The target was a DUF3572 domain-containing protein from Alphaproteobacteria.

Target sequence: MAIAALGHLAARPDLLERLFSLSGMAPGDLAAGAGDPDTLGAILDFVLADEPVLLAFCEDAGLSPETVMRARARLPGAPVWE

Starting minibinder sequence: SAAAAAGSGETPAERRARRERIHEMKIAIIEFIVNLVRRYGDVLTEEDIREMLPALRKTRRSDSPEVRRRAREARAEVEALLQ

In silico complex, binder last:
């Protein structure tokens, strides 16, 4: 799931910049964090935090928003969303 | 932000710097995928692997020859895993 999200963001440079700005990661931190649940969670948190971003990603990936939320919930440190 | 601090719009130098940062960010995505393949290749799910090629294709849409080259090299590693 996070790989698909990064692919979506790669086509959207404005969103990609926002990912790094809001997460506080440098580009090298992303690459080094491959497979790290905290890094994966940060990517999904970014997508989940903005409904237009989430809906665009879901349309691009053929996913439901609920599927993205469940994927995030399986990672440690998931925020509670209502 | 730099714009708020300076009270001016984006300069040509700031545009070039932003473009270089975008290239670095795309390279980081490519390296993220390569690191997954190299570190976790024998435990990656089929779904993980199926997401990699489209993601690399999207990074290849860069006007940077280096980004395109790295995306091609990463694709070759992913395809080797699929053999």
């Amino acid at each position: 799931m996070a790989i698909a999200a990064l692919g979506h963001l790669a086509a959207r440079p404005d969103l990609l910049e926002r990912l790094f700005s809001l997460s506080g990661m440098a580009p090298g931190d992303l690459a080094a964090g491959a497979g790290d649940p905290d890094t994966l969670g940060a990517i999904l948190d970014f997508v989940l935090a903005d409904e237009p971003v989430l809906l665009a990603f879901c349309e691009d990936a053929g996913l439901s928003p609920e599927t993205v939320m469940r994927a995030r919930a399986r990672l440690p440190g998931a925020p509670v969303w209502e | 932000s730099a714009a708020a601090a300076a009270g001016s719009g984006e300069t040509p130098a700031e545009r070039r710097a932003r473009r270089e940062r975008i290239h670095e960010m795309k390279i980081a995505i490519i390296e993220f995928i390569v690191n997954l393949v190299r570190r976790y290749g024998d435990v990656l799910t089929e779904e993980d692997i199926r997401e990699m090629l489209p993601a690399l294709r999207k990074t290849r849409r860069s006007d940077s020859p280096e980004v395109r080259r790295r995306a091609r090299e990463a694709r070759a590693e992913v395809e080797a895993l699929l053999q």

All structures and effects on binding described here were computed, and none was measured experimentally.

Design 1 introduced Leu36Met and Lys58Arg into the binder and was predicted to bind more tightly. In the first helix, Leu36 had packed against target Ile3 and Ala34, whereas methionine kept only the Ala34 contact. In the second helix, Arg58 preserved the salt bridge to target Asp60 but lost the lysine's packing on target Gly7. These contacts did not explain the gain, and neither substitution could be credited alone. The design became the parent sequence.

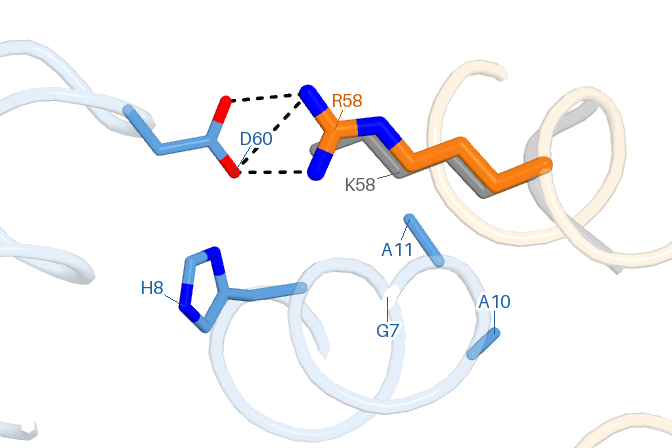
Lys58Arg is shown with the old side chain in gray, the new one in orange, and target Gly7, His8, Ala10, Ala11 and Asp60 in blue. Throughout, dashed lines are the polar contacts of just the one model drawn; the text counts only contacts that most of the models share.

Design 2, with Ile29Met and Arg39Ser, was predicted to be strongly deleterious and yielded no reliable model of the complex. In the parent's first helix, Ile29 lay against target Leu6, Ala10 and Leu16, while Arg39 hydrogen-bonded to the backbone of target Ala32 and Ala34. Serine was probably too short to make those bonds, and the flexible methionine may have fitted the hydrophobic patch less well. As after every design that brought no improvement, the parent sequence was retained.

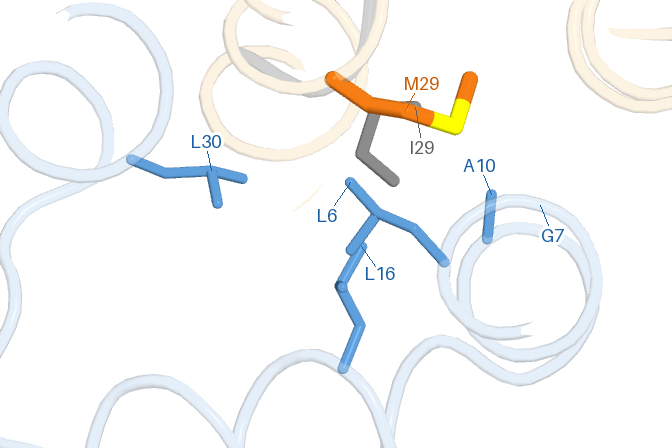
Ile29Met is shown with target Leu6, Gly7, Ala10, Leu16 and Leu30.

Design 3 combined Glu24Tyr, Ile33Leu and Arg58Glu and was predicted to bind far more weakly. Binder position 24 still only grazed target Pro27, and Leu33 still met target Ile3. Glu58 packed against target Ala10 and Ala11 but had no salt bridge to Asp60. Placing a negative charge near that aspartate was a plausible cause, although binder Phe32 also lost contact with target Ile43, and binder Glu51 lost its hydrogen bond to target Ala4.

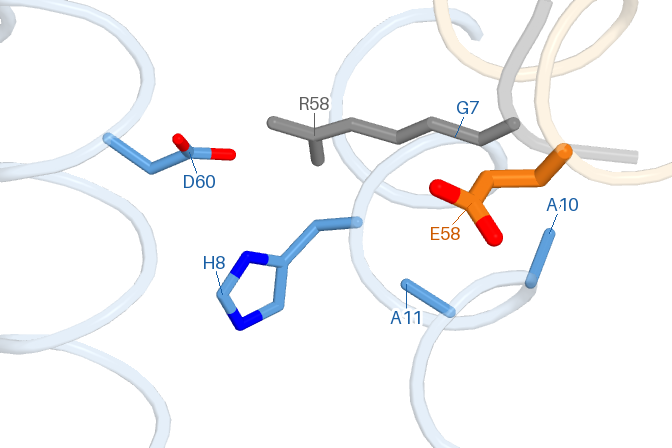
Arg58Glu is shown near target Ala10, Ala11 and Asp60.

In design 4, Ala28Val and Ile33Leu were predicted to be highly deleterious, and the binder could not be placed with confidence. Binder Ala28 had rested on target Pro27, and binder Ile33 on target Ile3. Valine is bulkier than alanine and less favorable in a helix, so it may have disturbed a close fit, but the leucine could also have contributed.

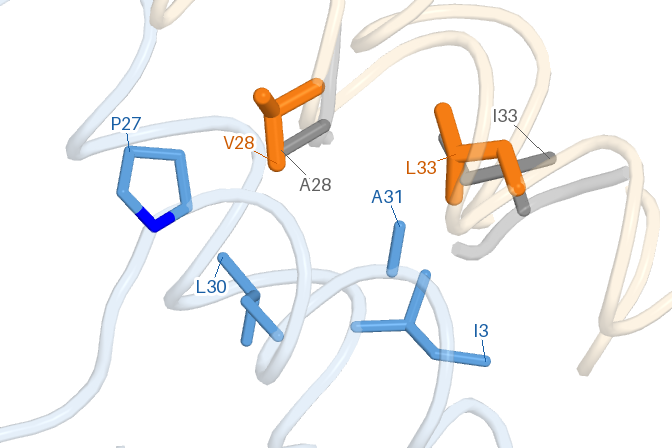
Ala28Val and Ile33Leu are shown with target Ile3, Pro27, Leu30 and Ala31.

Design 5 carried Met25Gln and Phe32Val and was predicted to bind much more weakly, with no dependable bound structure. Binder Met25 had covered target Leu16, Glu17 and Phe20. Farther along the first helix, Phe32 had occupied a hydrophobic site formed by target Leu6, Leu30, Ala34, Leu40 and Ile43. Valine probably could not fill the space left by the aromatic ring, though this design did not separate the two substitutions.

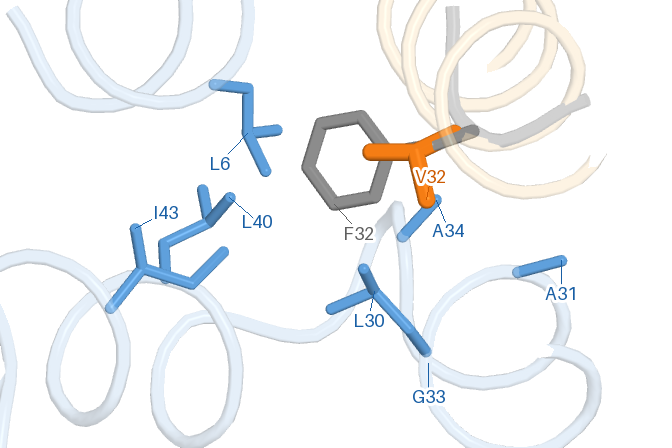
Phe32Val is shown among target Leu6, Leu30, Ala34, Leu40 and Ile43.

Glu31Val, Arg39Val and Met52Gly, in design 6, were predicted to be strongly deleterious and left the binding mode uncertain. Binder Glu31 had been marginal to the interface, but Arg39 had bonded to the target backbone, and Met52 in the second helix had packed against target Ile3. A valine side chain cannot donate hydrogen bonds, and glycine both removes packing and tends to loosen helices, so either change could have been costly.

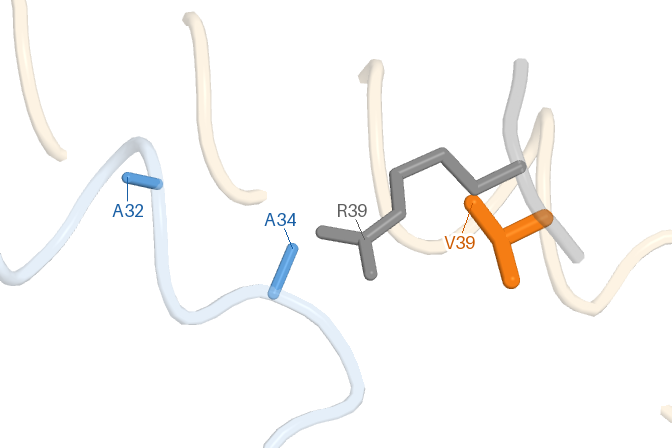
Arg39Val is shown beside target Ala32 and Ala34.

Design 7 paired Phe32Gly with Asp48Ala and was predicted to bind far more weakly. No credible complex was obtained. Because binder Asp48 had only brushed target Ile3, removal of the Phe32 ring was the likelier cause, consistent with the result for valine at that position.

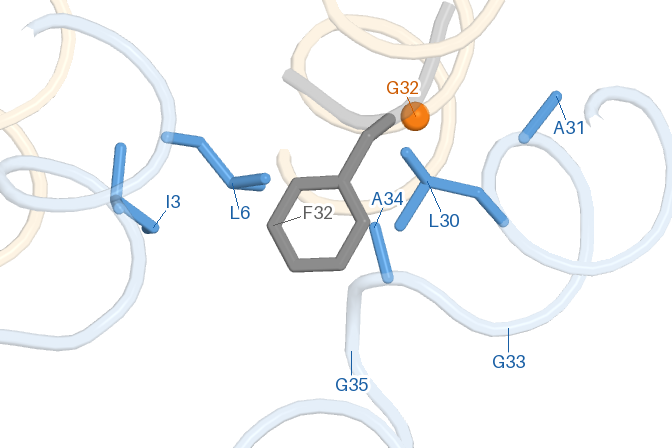
Phe32Gly is shown with target Ile3, Leu6, Leu30 and Ala34.

Design 8, containing Ile33Val and Glu51Asp, was predicted to bind more weakly. Binder Val33 scarcely reached target Ile3. Binder Asp51 still lay against target Ile3 and Ala4 but lacked the glutamate's hydrogen bonds to the backbone of target Met1 and Ala4. Both side chains were shorter by one carbon, suggesting that reach mattered here. New packing of binder Ala28 on target Leu30 and binder Met36 on target Ile3 did not compensate.

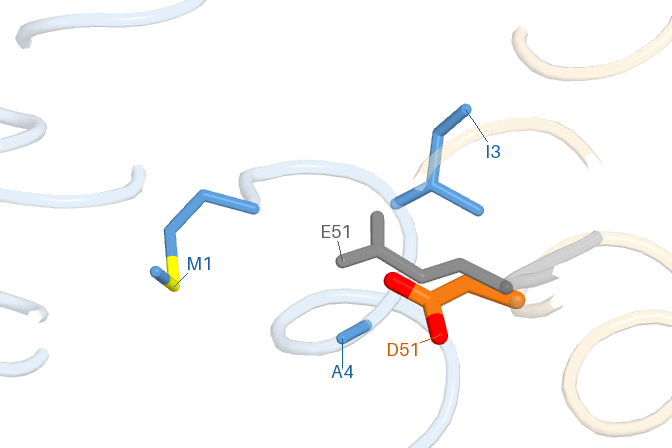
Glu51Asp is shown with target Met1, Ile3 and Ala4.

In design 9, Ala3Val and Val34Leu were predicted to be beneficial. Neither binder position 3, in the N-terminal loop, nor position 34, in the first helix, made a persistent target contact before or after, so the contacts offered no explanation. Leucine's greater helix propensity may have steadied the binding helix. Both substitutions were carried into the parent sequence.

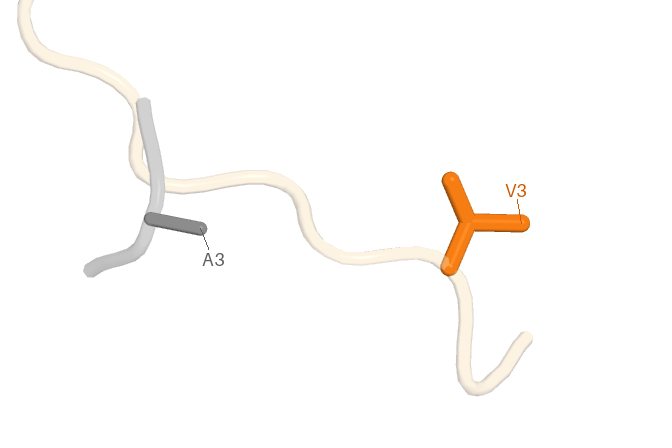
Ala3Val is shown with the old binder overlaid on the new pose and no target residue near enough to draw.

Design 10 introduced Lys26Gln and Tyr40Met, which together were predicted to be deleterious. Binder Lys26 had only skirted target Ala10 and Leu16, whereas glutamine hydrogen-bonded to the Ala10 backbone. Binder Met40 kept the tyrosine's contact with target Gly35. Glycine leaves the backbone exposed, and a flat ring may have covered it better than a flexible chain, although a cost from Gln26 was not excluded.

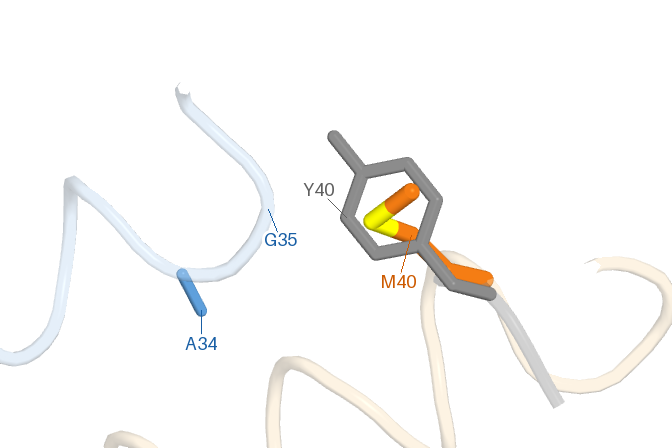
Tyr40Met is shown beside target Ala34 and Gly35.

Ile22Val and Met25Gln, in design 11, were predicted to be roughly neutral and were not retained. Binder Val22 still packed against target Pro13, and binder Gln25 against target Leu16 and Phe20, but both positions lost contact with target Glu17. This apparent tolerance of glutamine pointed to Phe32Val as the main liability in design 5.

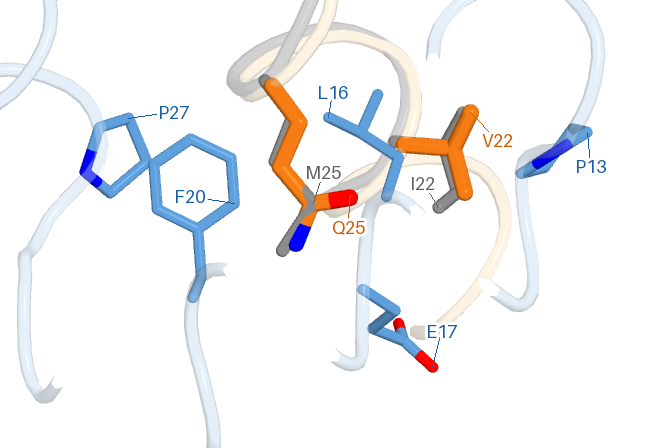
Met25Gln and Ile22Val are shown with target Pro13, Leu16, Glu17 and Phe20.

Design 12 combined Glu31Gln, Ile33Leu and Tyr40Phe and was predicted to bind more weakly. Binder Gln31 made closer contact with target Ala31, while Leu33 and Phe40 stayed on target Ile3 and Gly35, respectively. Binder Phe32 and Arg58 gained contacts, but Glu51 lost its hydrogen bond to target Ala4. That loss, the altered branching at binder position 33 or the missing tyrosine hydroxyl may have outweighed the additions.

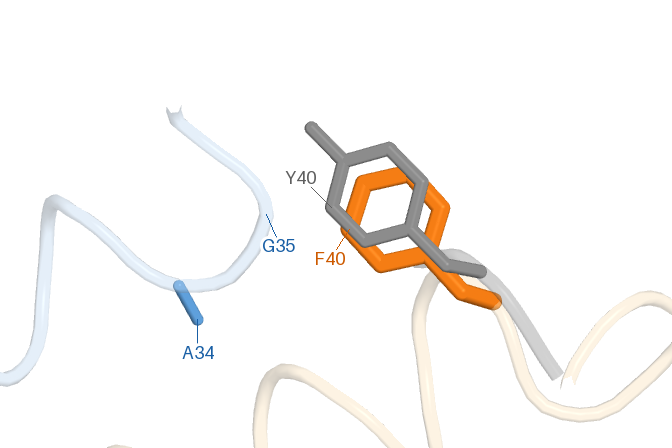
Tyr40Phe is shown with target Ala34 and Gly35.

For design 13, Arg18Asn and Glu31Leu were predicted to be deleterious. Early in the first helix, Arg18 had packed against target Glu17 and formed a salt bridge with it, whereas the short, neutral asparagine made no lasting contact. Binder Ile22 also lost touch with target Glu17, although binder Glu24 gained packing on target Pro27. Binder Leu31 remained peripheral, so the reduced engagement of target Glu17 was the more likely cause.

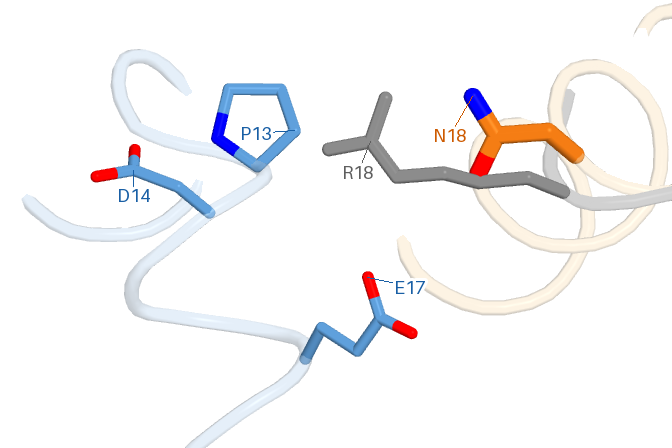
Arg18Asn is shown near target Pro13, Asp14 and Glu17.

Design 14, with Ala28Phe and Tyr40Ile, was predicted to bind much more weakly and gave no trustworthy bound arrangement. In the parent, Ala28 fitted against target Pro27 and Leu30. As with valine earlier, a larger residue may have held the two surfaces apart, but the loss of the binder's ring over target Gly35 confounded this reading.

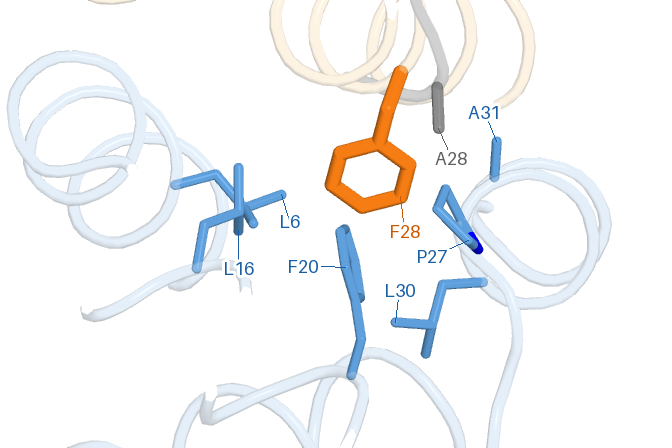
Ala28Phe is shown among target Phe20, Pro27, Leu30 and Ala31.

In design 15, Lys26Ser and Tyr40Asn were predicted to be strongly deleterious. Binder Ser26 had no stable contact, and Asn40 only skimmed target Ala34 and Gly35. Packing was also lost between binder Arg18 and Ile22 and target Glu17, and between binder Ile33 and target Ile3, despite gains at binder Glu24 and Arg58. Such dispersed changes suggested that the smaller polar residues altered how the whole first helix was seated.

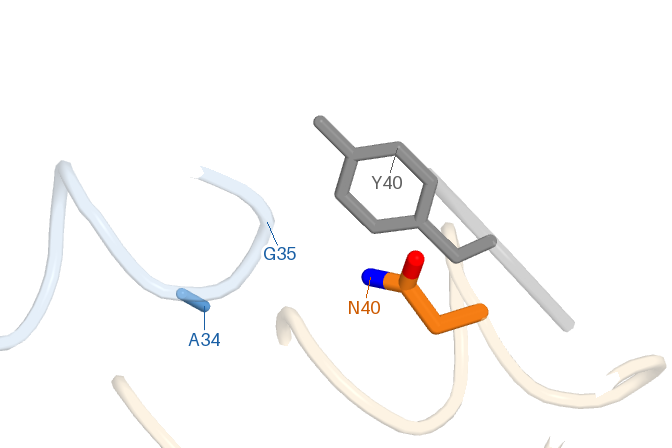
Tyr40Asn is shown next to target Ala34 and Gly35.

Design 16 carried Asn35Asp and Arg58Lys and was predicted to bind far more weakly. Binder Lys58 kept the salt bridge to target Asp60 and packed against target Gly7, as in the starting design. Binder Asp35, however, lost the asparagine's hydrogen bond to the backbone of target Ala31, and nearby Arg39 lost its bond to target Ala32. Aspartate lacks the amide donor and is poorly suited to facing a backbone carbonyl, which made it the more probable cause.

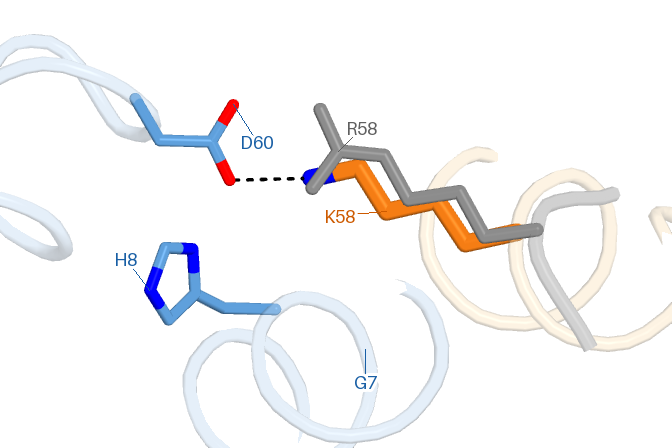
Arg58Lys is shown with target Gly7, His8 and Asp60.

Tyr40Met, Thr59Leu and Gln83Asn, in design 17, were predicted to be deleterious. Binder Met40 stayed on target Gly35, Leu59 in the second helix packed more fully against target Ala10, and the C-terminal residue remained outside the interface. Binder Glu24 and Arg58 gained contacts, while Glu51 lost its hydrogen bond to target Ala4. The result resembled design 10 and supported a preference for tyrosine at binder position 40, without isolating it.

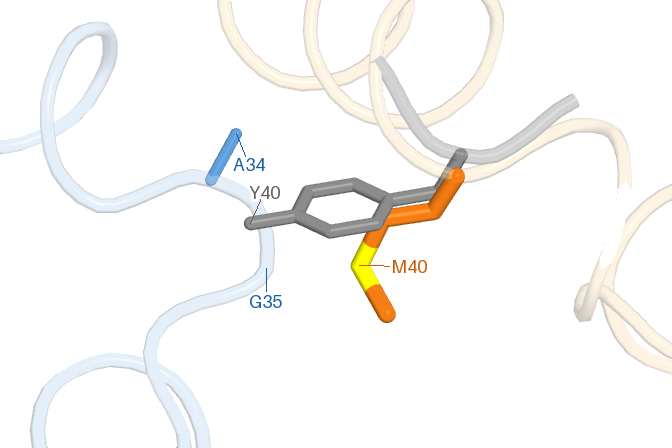
Tyr40Met is shown with target Ala34 and Gly35.

Design 18 combined Arg18Met, Ile33Leu and Glu51Gln and was predicted to bind much more weakly. Binder Leu33 maintained contact with target Ile3, but Met18 and Ile22 no longer engaged target Glu17. Binder Gln51 lay against target Ile3 and Ala4 without the backbone hydrogen bonds. Since glutamine matches glutamate in length and aspartate matches it in charge, those bonds appeared to require both properties. Losing them together with the Arg18 salt bridge may have accounted for the large effect.

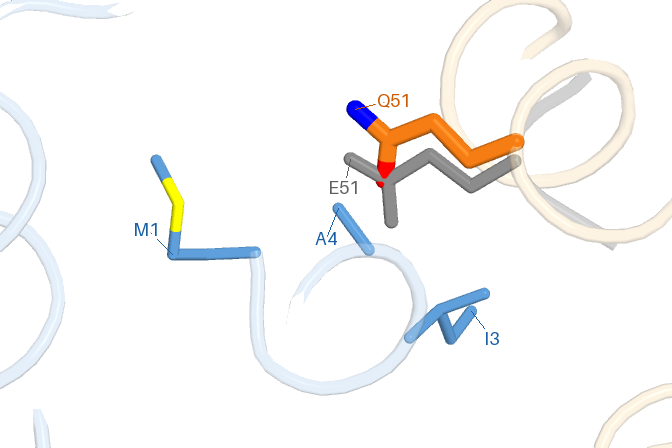
Glu51Gln is shown beside target Met1, Ile3 and Ala4.

Design 19 introduced Ala4Val, Met25Gln and Val37Ala and was predicted to bind more tightly. Binder positions 4 and 37 made no consistent target contact in either form. Binder Gln25 preserved the methionine's packing on target Leu16, Glu17 and Phe20, while Phe32 gained contact with target Gly33 and Met36 with target Ile3. This added packing may have helped, but no single substitution could be credited, particularly as Met25Gln had been part of a neutral design. All three were retained.

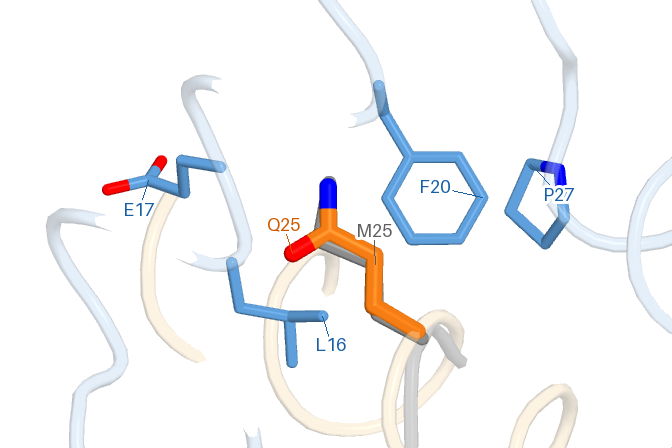
Met25Gln is shown with target Leu16, Glu17, Phe20 and Pro27.

Design 19 was the best overall, with a confidently modelled interface, and was predicted to bind far more tightly than the starting design. It carried Ala3Val, Ala4Val, Met25Gln, Val34Leu, Leu36Met, Val37Ala and Lys58Arg.

Final sequence: SAVVAAGSGETPAERRARRERIHEQKIAIIEFILNMARRYGDVLTEEDIREMLPALRRTRRSDSPEVRRRAREARAEVEALLQ

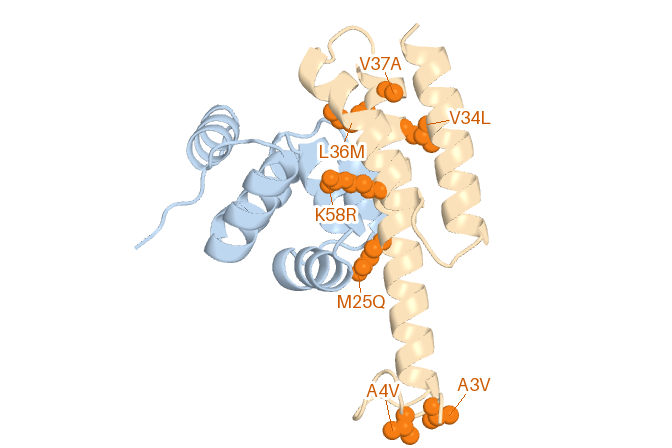
The whole final complex is shown with the target in pale blue, the binder in pale orange, and side chains that differ from the start as orange spheres.

Taken together, the predictions favored a hydrophobic face on the binder's first helix, centered on an aromatic Phe32 among target Leu6, Leu30, Ala34, Leu40 and Ile43. Around it they favored a small Ala28 against target Pro27, Ile29 against target Leu6, Ala10 and Leu16, and Tyr40 over target Gly35, with Ile33, Met36 and Met52 gathered around target Ile3. Binder position 25 accepted methionine or glutamine. The favored polar contacts were salt bridges from binder Arg18 and Arg21 to target Glu17 and from Arg58 to target Asp60, together with hydrogen bonds from binder Asn35, Arg39 and Glu51 to the target backbone.

Because substitutions were always made in combination, these position-specific preferences remained inferences. Within that limit, the predictions argued against shrinking binder Phe32, enlarging Ala28, reshaping Ile29 or Ile33, and replacing Tyr40. They also disfavored removing the positive charges facing target Glu17 and Asp60, and changing the length or charge of the side chains that bonded to the target backbone, even by seemingly conservative substitutions.